Researcher: The target is an imelysin family protein from Photobacterium.

Target sequence: MGRSQTSLANLKASIESLQALYLANGAGLDTLLRDQGHQATAQRIQQRFTLLLADWPTSSSMVSLLNTKQGYRELINIFNGLEYI

Starting minibinder: MSEALLRAVEENARRLLREIEEFKAEVREFTRRYRESFPDIAEPVAEVERRVIERLDALEESVREIERLFREAAA

Computed backbone of the complex, before any changes:
Amino acid sequence: MGRSQTSLANLKASIESLQALYLANGAGLDTLLRDQGHQATAQRIQQRFTLLLADWPTSSSMVSLLNTKQGYRELINIFNGLEYI
Amino acid sequence: MSEALLRAVEENARRLLREIEEFKAEVREFTRRYRESFPDIAEPVAEVERRVIERLDALEESVREIERLFREAAA
């Protein structure tokens, strides 16, 4: 990761890269778990990635969101929602 | 379970855990810079950091569970 890639969009892309590593286009841990009968574990991990990625601000930087009252509320609500799921 | 399967699981899990730790460090550096640059929002930024780290810790726990499951099956 480069030094200048610390925006909310860059953080989301990092989460997507972690998910891609877990999936590895059908050759990763997700497939290995399911092939060996550990579907509940694979589903739990998939759900953790899905919830991390859901409603994440995609086009705004953290600076932009935190410089507005609306963006600040949106960010806090996103993380509060992720915690309760 | 085959030796090749166990090796693939271990390699993928180890790599994923390493990348998660690197991302946690990236998150901490990101929020540290915001807290220093914008002291009036330091508390909400610290809260975002804490929540993200907590979710990443839970993810790491699930990945370590994979290693335990496959090691026990191989034993």

Modeller: All structures and outcomes here come from computational predictions of the interface, not from measurements.

Researcher: What do R51H, I66T and F70Y do to the binder?

Modeller: Together they are predicted to weaken binding. In helix 2, Arg51 forms a salt bridge with target Glu83, while Ile66 and Phe70 cover a patch including target Leu29, Leu32 and Leu33. The mutant has no reliable placement, so no mutation can be singled out.

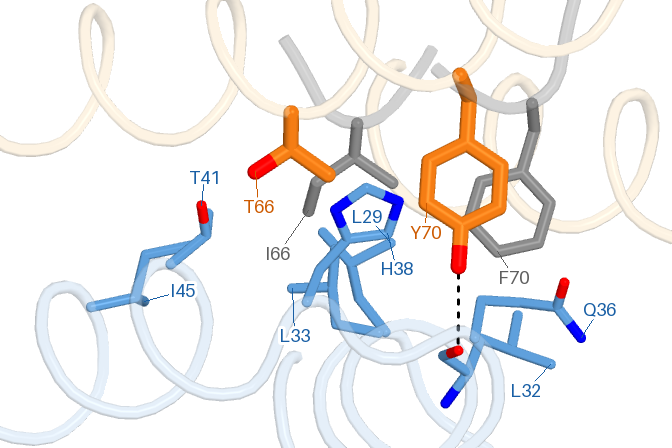
F70Y and I66T near target Leu29, Leu32 and Leu33, with old side chains gray, new ones orange and target residues blue. Only one of the repeated predictions is pictured each time, with dashes for its possible hydrogen bonds; the text goes by what most predictions agree on, which may be fewer bonds.

Researcher: What about V9L with F30N?

Modeller: Predicted affinity is about unchanged, so we keep the starting design. The binder sits differently: position 9 trades target Leu32 for Leu21 and Leu29, while Asn30 only grazes the target, away from Phe30's partners Leu11 and Met62.

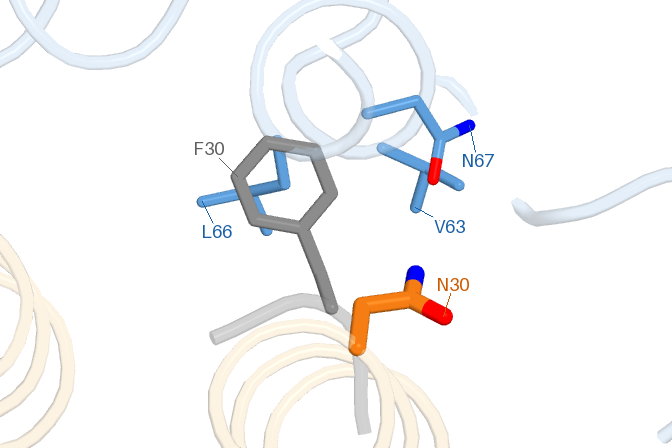
F30N near target Val63, Leu66 and Asn67, with the old binder overlaid on the new pose.

Researcher: And A8G with L16K?

Modeller: This scores below the starting design and yields no dependable pose. Binder Ala8 hardly touches the target, but Leu16 nestles against target Leu18, Leu21 and Tyr22. A charge there is probably costly, though glycine could also loosen helix 1.

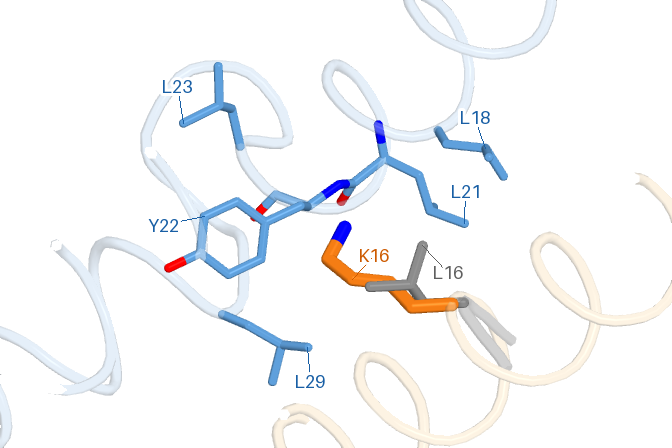
L16K overlaid on the earlier pose, near target Leu18, Leu21 and Tyr22.

Researcher: How does L59H fare?

Modeller: It is predicted to be damaging, leaving the binder's placement uncertain. Binder Leu59 rests against target Arg48 and Phe49, and a polar ring presumably fits there less well.

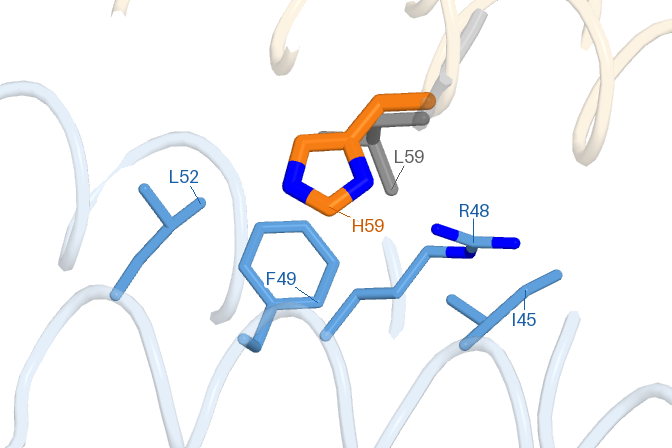
L59H overlaid on the earlier pose, near target Arg48 and Phe49.

Researcher: What happens with P44K and I66A?

Modeller: Predicted affinity increases, making this the best design so far. Lys44 keeps the contact with target Tyr72, while Ala66 retains target Leu29 and Leu33 but loses Ile45. Removing proline may steady helix 2, or alanine may allow a closer fit; this mutant cannot separate the two.

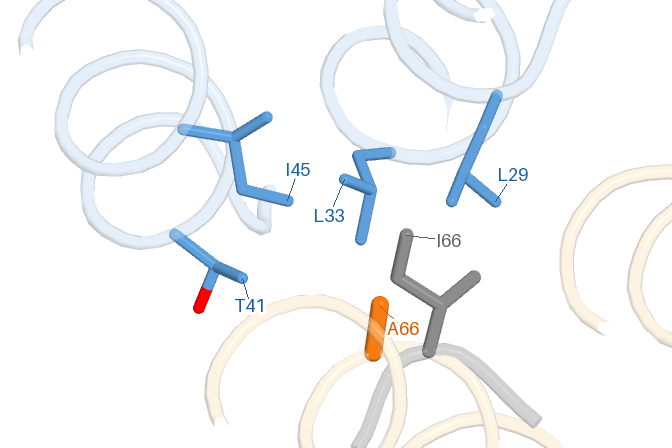
I66A near target Leu29, Leu33 and Ile45.

Researcher: And I41Q, in the binder's loop?

Modeller: It is predicted to be advantageous and carries forward. Ile41 leans on target Leu66, whereas Gln41 only skims Leu66, Asn67 and Thr68. An amide may suit this partly polar edge, but contacts are also lost elsewhere, so they don't explain the gain.

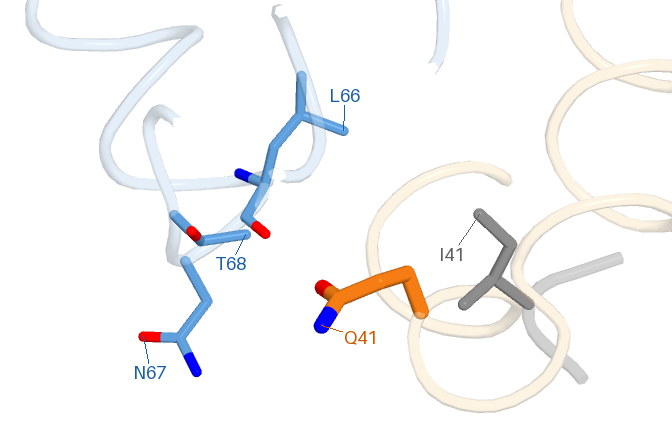
I41Q near target Leu66, Asn67 and Thr68.

Researcher: What does F38H do?

Modeller: Predicted affinity decreases sharply. In the best design so far, the loop's Phe38 lies against target Glu74 and Ile78; His38 leaves both and just brushes Val63. This arrangement seems to depend on the larger, greasier ring.

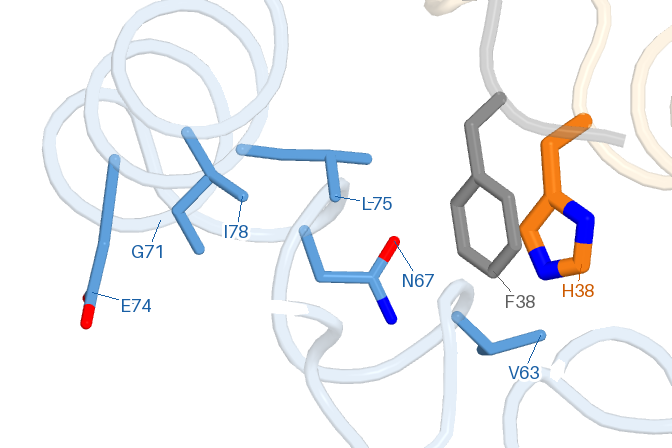
F38H near target Val63, Glu74 and Ile78.

Researcher: How about L16A with A58S?

Modeller: The pair scores far below the best design so far, with no trustworthy pose. Ala16 would leave target Leu18, Leu21 and Tyr22 less covered, again suggesting that leucine matters there. However, Ser58 could also disturb the backbone hydrogen bond from binder Ala58 to target Arg48.

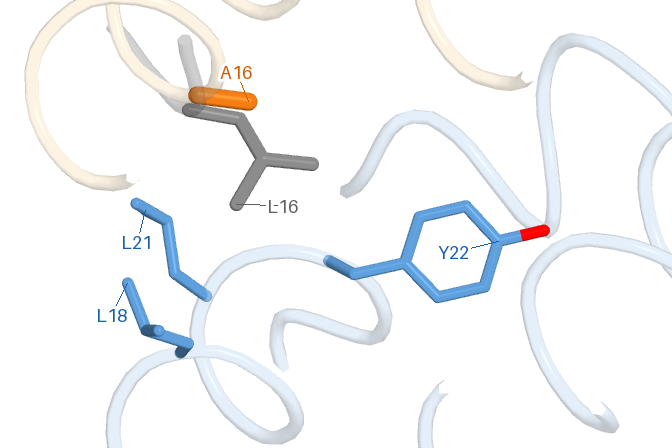
L16A overlaid on the earlier pose, near target Leu18, Leu21 and Tyr22.

Researcher: And K44E, V52R and L59F?

Modeller: They are predicted to be very damaging, and no convincing complex emerges. Beforehand, binder Lys44 meets target Leu65, Val52 meets Trp56, and Leu59 meets Arg48 and Phe49. Charge at 52 or bulk at 59 could spoil the fit, and the charge reversal at 44 may contribute.

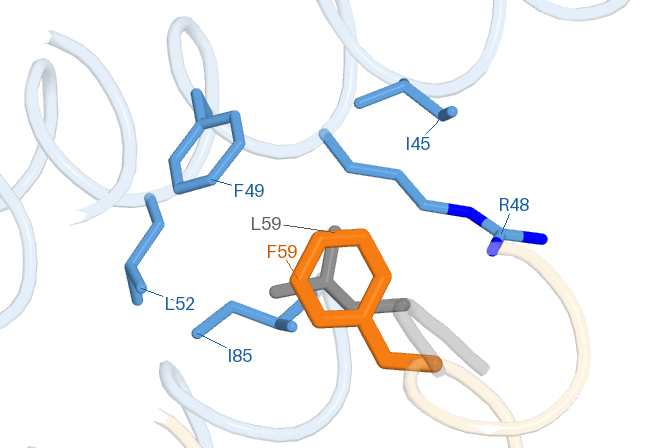
L59F near target Arg48, Phe49 and Leu52.

Researcher: What comes of I20L with Q41L?

Modeller: Predicted affinity decreases. Leu20 keeps target Leu18, and Leu41 restores packing with target Leu66, but binder Ser62 loses its hydrogen bond to target Arg48. This echoes glutamine's advantage over isoleucine at 41, although I20L may share the blame.

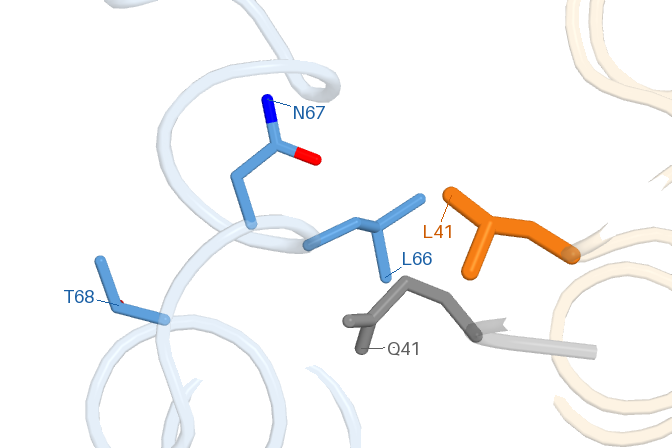
Q41L near target Leu66, Asn67 and Thr68.

Researcher: What about E26D, F30Y and Y34E in helix 1?

Modeller: These are predicted to strengthen binding, and all carry forward. Asp26, like Glu26, makes little contact. Tyr30 keeps target Thr6, Leu8 and Leu11, trades Leu75 and Phe79 for Ser7 and Met62, and hydrogen-bonds to Met62's backbone. Glu34 leaves target Leu66 and Leu75 for Met62 and Val63, hydrogen-bonding to Val63's backbone. These bonds plausibly anchor the helix, though neither is isolated.

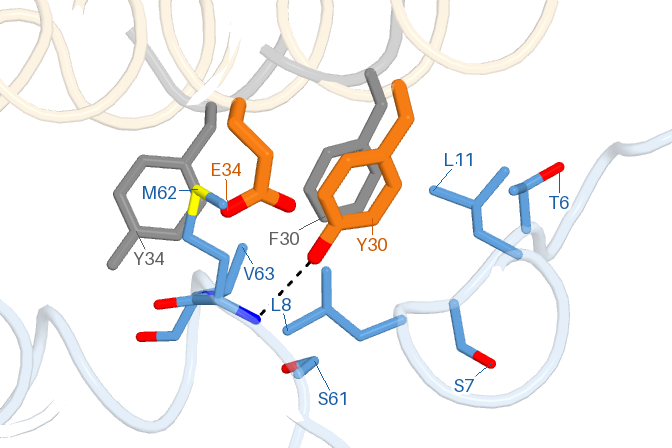
F30Y and Y34E near target Leu11, Met62 and Val63.

Researcher: And R15V with V45L?

Modeller: They are predicted to be tolerated, without a gain, so neither is kept. Val15 preserves the contact with target Leu21. Position 45 moves from target Met62 to Val63 and Leu66, while binder Gln41 loses Leu66, perhaps an even trade.

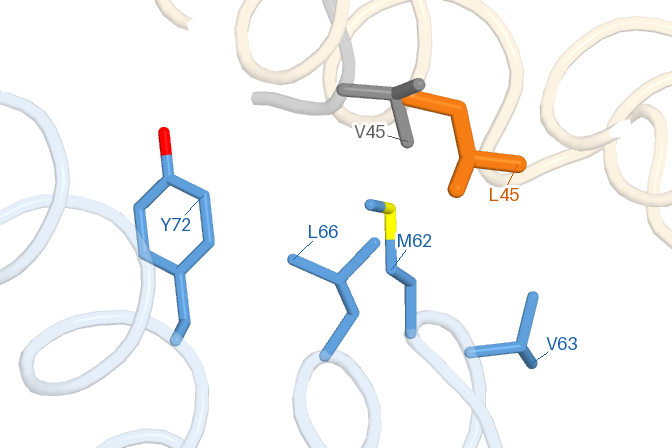
V45L near target Met62, Val63 and Leu66.

Researcher: How do N12S, Y30A and F70Y fare?

Modeller: Predicted affinity falls steeply. Of Tyr30's target partners, Ala30 retains only Thr6, losing the backbone hydrogen bond too. Tyr70 keeps target Gln36 but loses Leu33 and His38, and position 12 shifts from target Gly28 to Leu29. Lost packing at 30 and 70 is the likely cost.

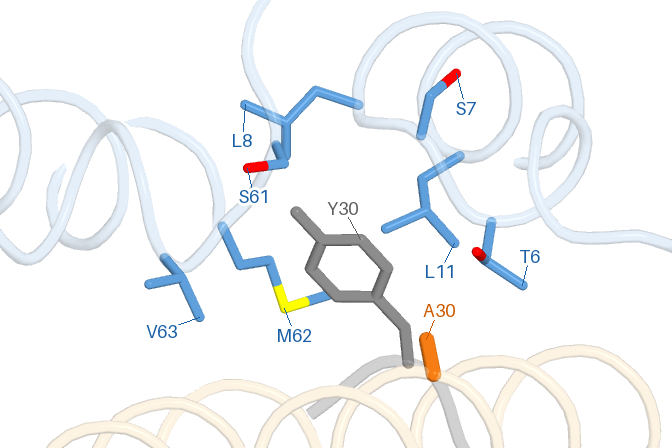
Y30A near target Thr6, Leu11 and Met62.

Researcher: What about A13W, Q41V and L56I?

Modeller: The mutant scores level with the best design so far and is not adopted. Trp13 reaches target Leu29 and Leu33, where alanine makes little contact, but Val41 loosens the contact with target Leu66. Position 56 still only grazes target Leu52. Gains and losses may cancel.

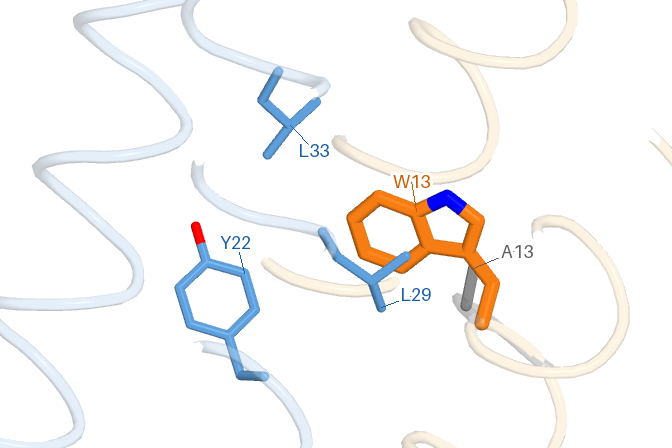
A13W near target Tyr22, Leu29 and Leu33.

Researcher: And R15Q, R51W and E65L?

Modeller: That combination is predicted to weaken binding. Gln15 keeps target Leu21, but Trp51 exchanges a hydrogen bond with target Asn80 for contact with Ile76. Leu65 forfeits the salt bridge to target Arg44, and binder Glu34 loses its backbone bond to the target. The added hydrophobic bulk apparently cannot replace those polar links.

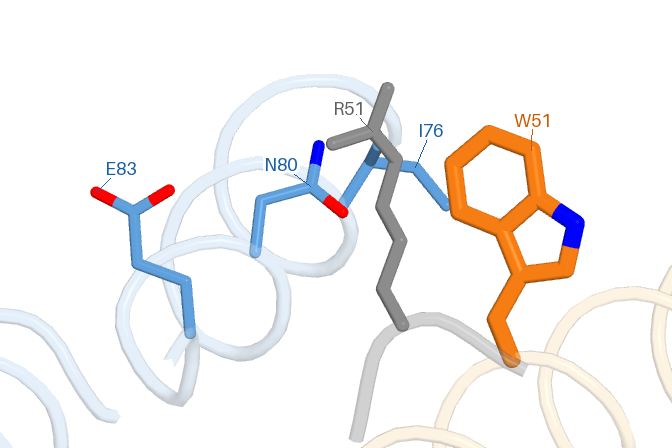
R51W near target Ile76, Asn80 and Glu83.

Researcher: What do E22R, F38H and V45L do?

Modeller: Predicted affinity increases, and all are kept. Position 22 has no lasting target contact either way. Leu45 spans target Met62, Val63 and Leu66, extending valine's reach, and binder Gln41 trades Leu66 for a hydrogen bond to target Asn67. By now Phe38 sits on target Val63, a contact His38 preserves, which may explain why histidine is no longer so costly. Since V45L also appears in a neutral mutant, it cannot take sole credit.

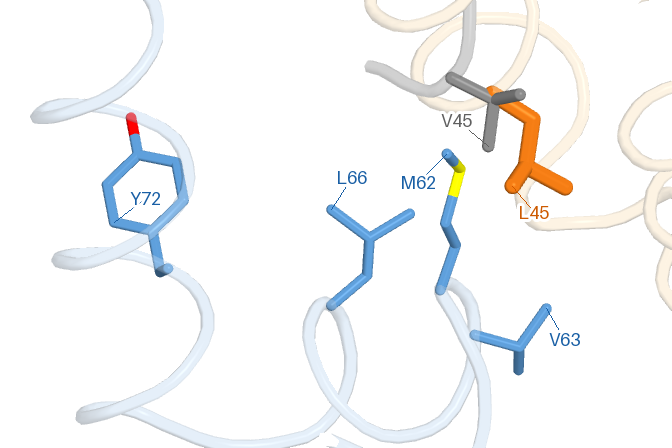
V45L beside target Met62, Val63 and Leu66.

Researcher: Which design is best overall?

Modeller: That one, which scores far above the start. It carries E22R, E26D, F30Y, Y34E, F38H, I41Q, P44K, V45L and I66A.

Final sequence: MSEALLRAVEENARRLLREIERFKADVREYTRRERESHPDQAEKLAEVERRVIERLDALEESVREAERLFREAAA

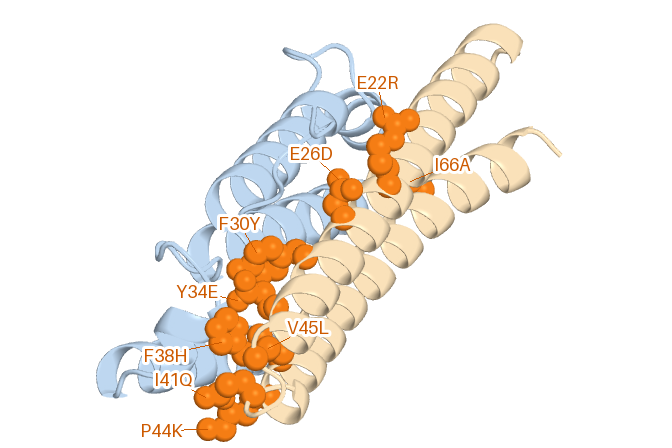
The final complex, with the target pale blue, the binder pale orange and side chains that differ from the start as orange spheres.

Researcher: What does this target want from a binder?

Modeller: The predictions favor hydrophobic side chains along both helices: binder Leu16 against target Leu18, Leu21 and Tyr22, Leu59 against Arg48 and Phe49, Val52 against Trp56, and Phe70 against Leu33 and His38. Leucine fits at 45, and alanine suffices at 66. Binder Phe23 also covers target Leu11 and Ile15, though it is never varied.

Around that core, they favor polar partners: binder Tyr30 and Glu34 for the target backbone at Met62 and Val63, Gln41 for Asn67, and Glu65 for Arg44.

They argue against histidine at 59 and, less certainly because the mutations come in groups, against charge at 16 or 52, alanine at 16 or 30, phenylalanine at 59, tyrosine at 70, and greasy replacements at 51 and 65. Histidine at 38 appears acceptable only in some settings, so judge it by where the loop sits.